The starting design was a helical minibinder of 81 residues, modelled against the carbohydrate diacid regulator from Thermoactinomycetaceae, or possibly one domain of it. It lay across a largely hydrophobic surface formed by target strands and a neighbouring helix.

Target sequence: MFYIQVDPPIQGEQIEVDWEKLLHSYFDDPDVLFIGVAYEQWVVMQPDRVSDQRDRMVERSELLSKARGLLEKVRSEIGGEARIIVGETIGSSEMLFEEMDRMKRAEKMSYKIDPDQAIVTTWNTFLYELIHSLQVHQLDQVCAVIPTTPLWSDAEMMKTIQCFLEEDLNVSETARKLYIHRNTLLYRLEKIREEIGYDLRVFDDAMMVKLMQFILRRKADVAR

Starting design: MLFEEVRAKIEDPETLPNFEEAYAIARAYRRSNDPDLFASPSERFNVKLAVLLDFLIDVRDDPERRRYILRQVERLLDAAR

The binder's third helix ran through the middle, setting Val47, Val51 and Phe55 against the target and pairing Asp54 and Asp58 with target Lys104. Its second helix met target Phe97, the loop carrying Leu37 and Phe38 covered one edge of the site, and the fourth helix reached the other.

All structures and effects were computed, not measured, with each outcome drawn from a comparison of predicted interfaces. Every round made three substitutions in the best design so far, the parent, so individual causes could only be inferred.

Round 1 combined F38N, D54N and F55I, and the modelled interaction got weaker. Phe38 had rested against target Leu33, Met45 and Pro47, whereas polar Asn38 found no lasting partner. Ile55 kept target Val37 but lost Tyr3, Val43 and Met100, and Asn54 replaced a salt bridge to target Lys104 with a hydrogen bond. The reduced hydrophobic coverage probably mattered.

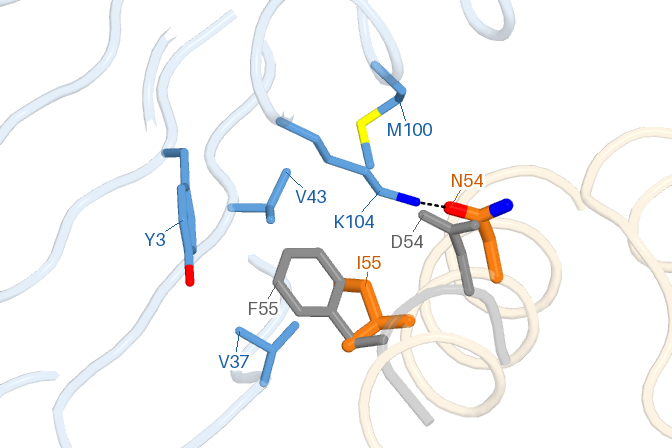
F55I and D54N near target Val37, Met100 and Lys104, with old side chains gray, new ones orange and target residues blue. The close-ups each come from a single predicted structure, whose polar contacts are dashed; some don't hold up in repeat predictions, and the text doesn't count them.

F38Y, R44M and F55H, in round 2, gave a poorer predicted binder. Tyr38 traded target Met45 for Gln46, and Met44 lacked the arginine's hydrogen bond to the backbone of target Asp31. His55, smaller and more polar than phenylalanine, held only target Val37.

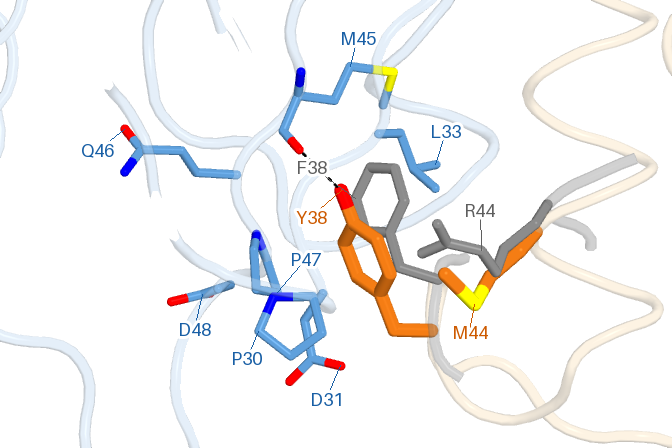
F38Y and R44M beside target Asp31, Leu33, Met45 and Pro47.

In round 3, F19P, E43V and N46A left predicted affinity about the same. Pro19 still touched target Phe97 but gave up Leu96 and Met100, suggesting that those contacts of Phe19 were dispensable. Positions 43 and 46 had no steady partner before or after.

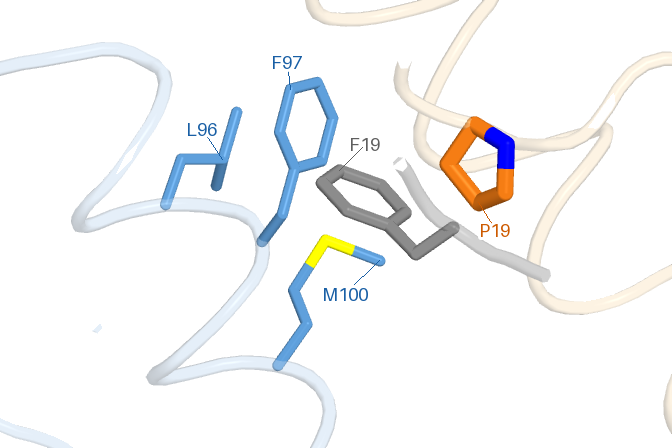
F19P near target Leu96, Phe97 and Met100.

Round 4 paired F19P with Y29F and Y68F and was predicted to be harmless. Pro19 behaved as before, and position 29 stayed off the target. Phe68 preserved the tyrosine's contacts with target Val37, Ala38 and Tyr39, so the hydroxyl seemed unnecessary. The parent was retained.

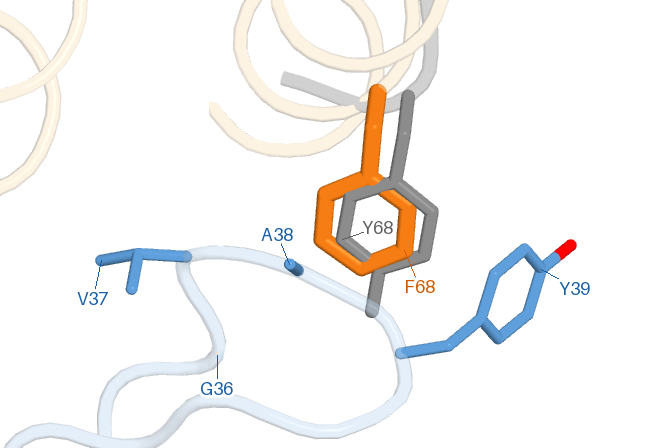
Y68F alongside target Val37, Ala38 and Tyr39.

Predicted affinity decreased in round 5 with L37I, F38W and F55L. Ile37 shifted from target Leu96 toward Ile90 and Gly91, while Trp38 added target Gln46 and a hydrogen bond to the Ile90 backbone. Leu55, however, reached only target Val37, and binder Asp54 lost its backbone hydrogen bond to target Lys104. Extra loop contacts apparently could not offset these losses.

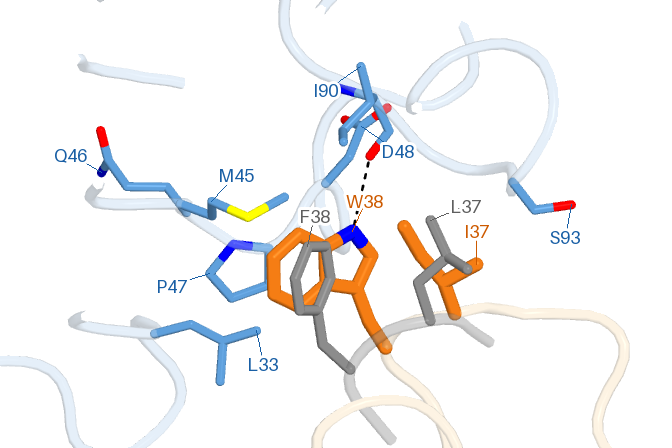
F38W and L37I among target Leu33, Met45, Pro47, Ile90 and Ser93.

The round 6 set, E20L, F38M and R44Y, was expected to hurt. Leu20 lost the glutamate's contact with target Phe97, and flexible Met38 did not settle where the ring had been. Tyr44 stayed against target Leu33 without bonding to Asp31. Each substitution had removed something.

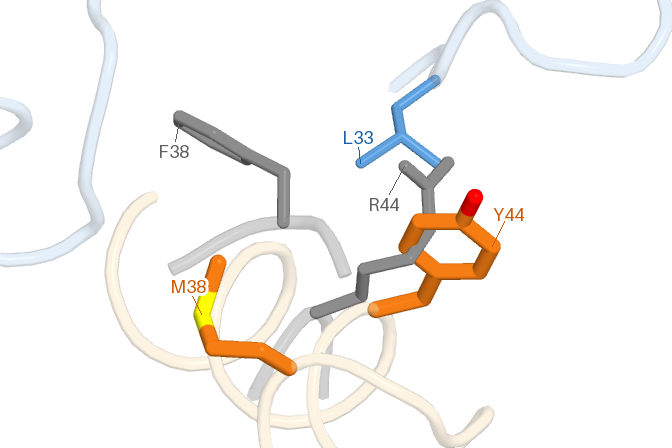
F38M and R44Y near target Leu33, with the old binder laid onto the new pose.

F19Q, L37F and Y68P made little predicted difference in round 7. Gln19 kept target Phe97 and hydrogen-bonded to Asp101, while Phe37 exchanged target Leu96 for Met45 and Ile90. Pro68 only grazed the target, but binder Leu52 and Ile69 now met target Val37. Gains and losses may have cancelled.

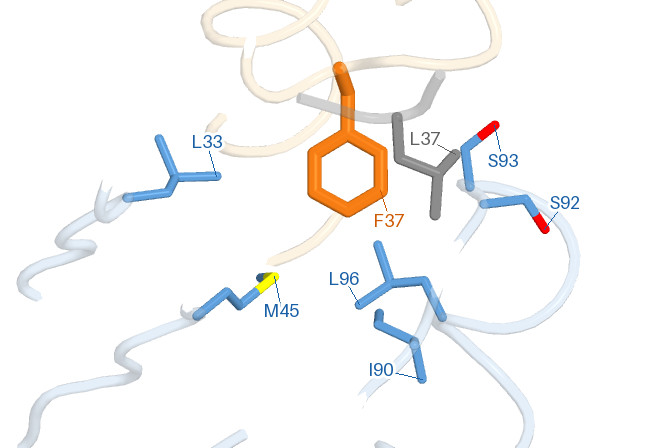
L37F among target Met45, Ile90, Ser92, Ser93 and Leu96.

Round 8 brought Y23R, R27E and D58A, with no clear change in the modelled interaction. Arg23 lost the tyrosine's contact with target Phe97, position 27 remained unengaged, and Ala58 could not form the salt bridge to target Lys104. New hydrogen bonds from binder Asn33 and Asp34 to target Ser92 and Ser93 perhaps compensated.

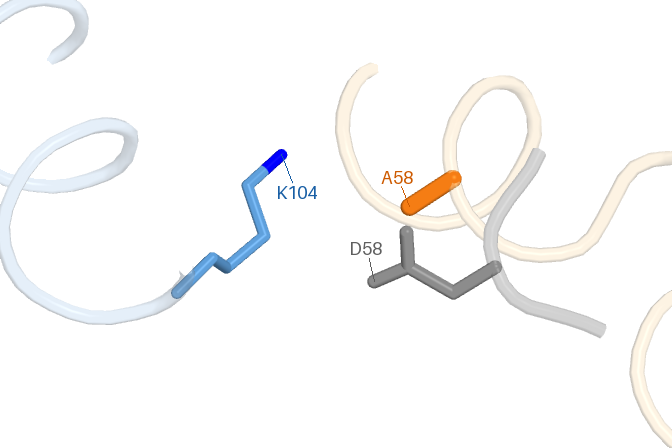
D58A opposite target Lys104.

With V47L, R65Y and Q72K, round 9 produced a poorer predicted binder. Val47 had nestled among target Leu33, Met45 and Leu96, yet the longer leucine touched only Leu33, which suggested a poor fit in shape. Tyr65 replaced a hydrogen bond to target Gln41 with contact at Ala38, and Lys72 leaned on target Gly36.

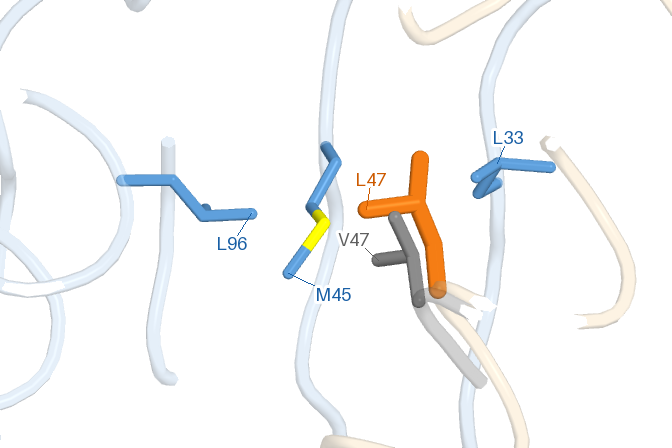
V47L near target Leu33, Met45 and Leu96.

E20I, F38M and Y68F were predicted to be harmful in round 10. This time Met38 retained the phenylalanine's partners, as Phe68 did the tyrosine's, and only Ile20 lost its contact, with target Phe97. These contacts explained little, although methionine may have covered the same surface less well than a rigid ring.

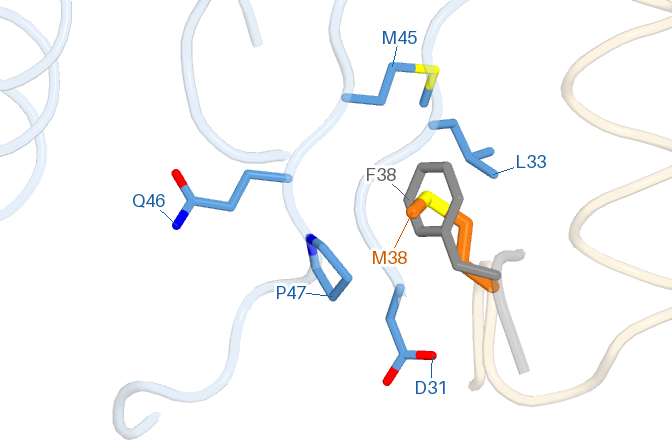
F38M beside target Leu33, Met45 and Pro47.

Predicted affinity held roughly level in round 11 after F19Y, Y23F and I69V. Tyr19 withdrew to a glancing contact with target Phe97, again suggesting that position 19 contributed little. Phe23 stayed on that same ring, Val69 settled against target Val37, and binder Arg44 gained a salt bridge to target Asp31.

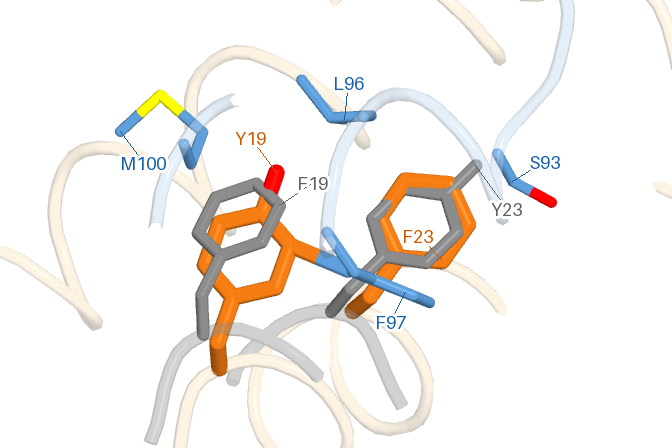
F19Y and Y23F near target Leu96, Phe97 and Met100.

Round 12 introduced E20A, L37E and Q72Y, and the modelled interaction weakened. Ala20 still reached target Phe97, and Tyr72 merely brushed target Phe34 and Gly36. Glu37 lost the leucine's hold on target Ser92, Ser93 and Leu96, plausibly because a carboxylate is costly to bury against uncharged residues.

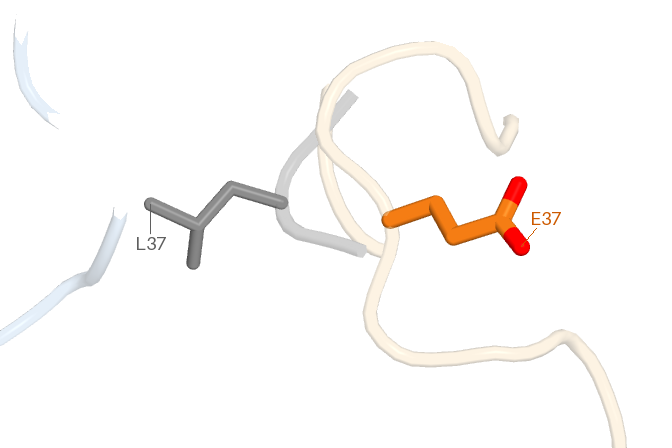
L37E, with the old binder laid onto the new pose and no target residue close enough to draw.

A22L, D34F and A50L, in round 13, yielded a better predicted binder. None of the replaced residues had steadily touched the target, and Leu22 still did not. Leu50 now reached target Phe97, while binder Phe34 lay against target Ser93 and hydrogen-bonded to it through the backbone. Binder Arg30 also gained a salt bridge to target Asp101, and Ser32 a backbone hydrogen bond to target Ser93. This broader hold on the target helix probably contributed, and the design became the parent.

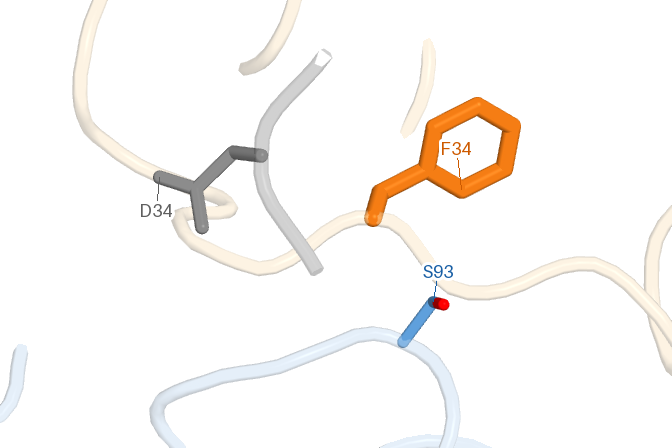
D34F beside target Ser93, with the old binder laid onto the new pose.

In round 14, S32I, L52V and F55L decreased predicted affinity sharply. Ile32 kept the backbone bond to target Ser93, but the shorter Val52 scarcely reached target Ile35. Leu55 held target Val37 and Met100 while losing Tyr3, Val43 and Lys104. Binder Arg65 and Tyr68 also lost their hydrogen bonds, so shrinking two central side chains may have unsettled the fourth helix.

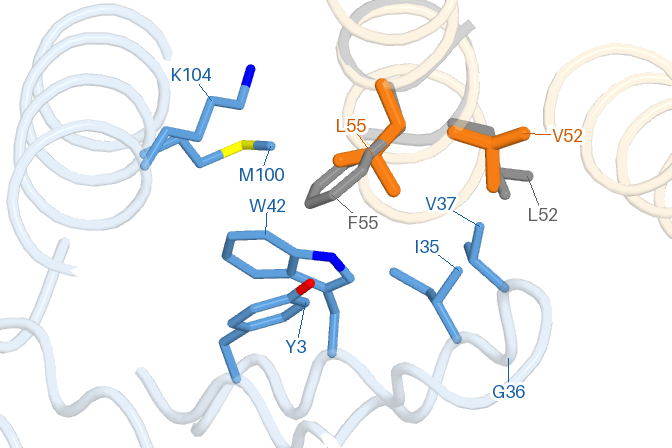
F55L and L52V near target Tyr3, Ile35, Val37, Met100 and Lys104.

D36Y, V47Y and F55Y were expected to hurt in round 15. Tyr36, unlike the aspartate, hydrogen-bonded to the backbone of target Asp48, and Tyr55 kept the ring's partners except target Tyr3. Bulky Tyr47 left target Leu33 and extended to Ser92, Ser93 and Leu96. It may have crowded the loop, since binder Leu37 lost the latter two and Ser32 lost its hydrogen bond.

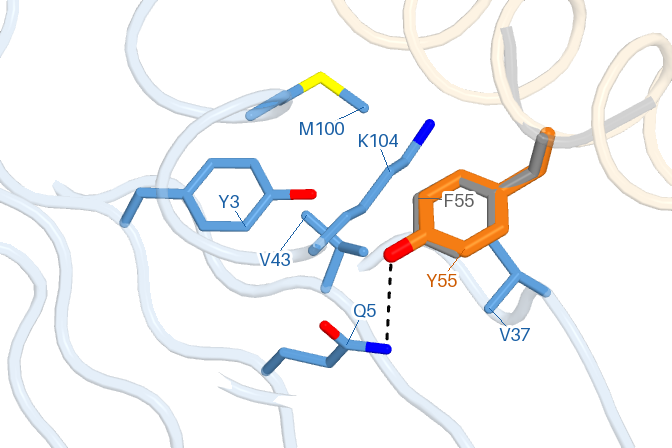
F55Y among target Tyr3, Val37, Val43, Met100 and Lys104.

Round 16 tried R30F, F34H and Y68E, and predicted affinity hardly moved. Phe30 gave up the salt bridge to target Asp101 but kept Phe97 and engaged Ser93, which His34 now only skimmed. Glu68 retained just target Ala38. New contacts from binder Arg27 and Phe38 may have balanced these losses, and the parent stayed.

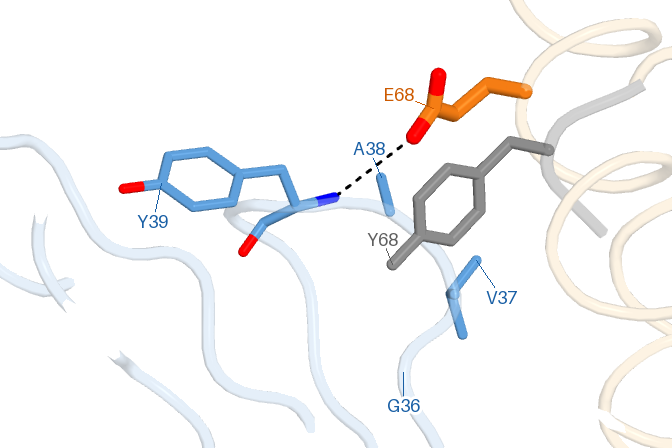
Y68E alongside target Val37, Ala38 and Tyr39.

The modelled interaction got stronger in round 17 with A26I, P35K and Q72E. Ile26 reached target Phe97, which the alanine had not, while Lys35 and Glu72 remained as peripheral as their predecessors. Binder Phe38 gained target Met45 and Gln46, and Leu37 shifted toward target Ile90. Fuller coverage of Phe97 and a resettled loop were plausible reasons, and all three substitutions were kept.

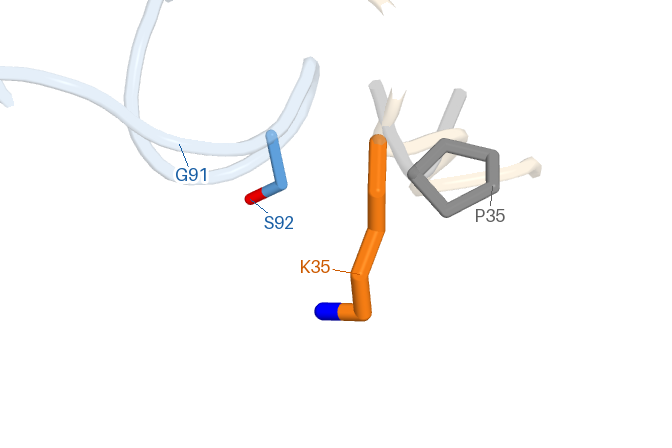
P35K near target Gly91 and Ser92.

This design was the best overall. Carrying A22L, A26I, D34F, P35K, A50L and Q72E, it was a far better predicted binder than the start, with a confidently modelled interface.

Final design: MLFEEVRAKIEDPETLPNFEELYAIIRAYRRSNFKDLFASPSERFNVKLLVLLDFLIDVRDDPERRRYILREVERLLDAAR

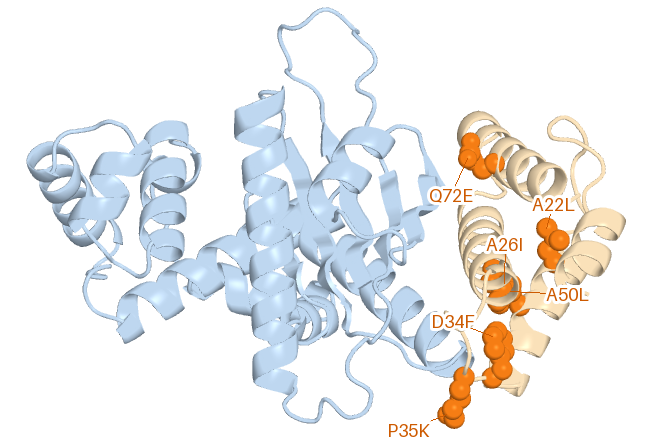
The final complex, with the target pale blue, the binder pale orange and side chains that differ from the start as orange spheres.

For this target, the predictions favored a closely fitted hydrophobic centre. That meant phenylalanine at binder position 55, spanning target Tyr3, Val37, Val43 and Met100, and at position 38, over target Leu33, Met45 and Pro47. Every round that replaced either ring lowered predicted affinity, even with another aromatic, though other substitutions always came along. Compact Val47 and Val51, Leu52 against target Ile35, and a nonpolar residue at 37 completed this surface.

Both predicted gains added an aliphatic side chain, Leu50 or Ile26, against target Phe97. Around these, the best model had Phe34 and neighbouring backbone groups engaging target Ser93, Asp54 and Asp58 facing target Lys104, and Arg30 facing target Asp101, although the salt bridges at 30 and 58 appeared replaceable. Positions 19 and 68 tolerated varied chemistry. The predictions argued against enlarging position 47, shrinking 52 and 55, or placing a charge at 37, and more tentatively against replacing Glu20 or Arg44. They favored keeping the centre intact and extending the binder's reach along the target helix.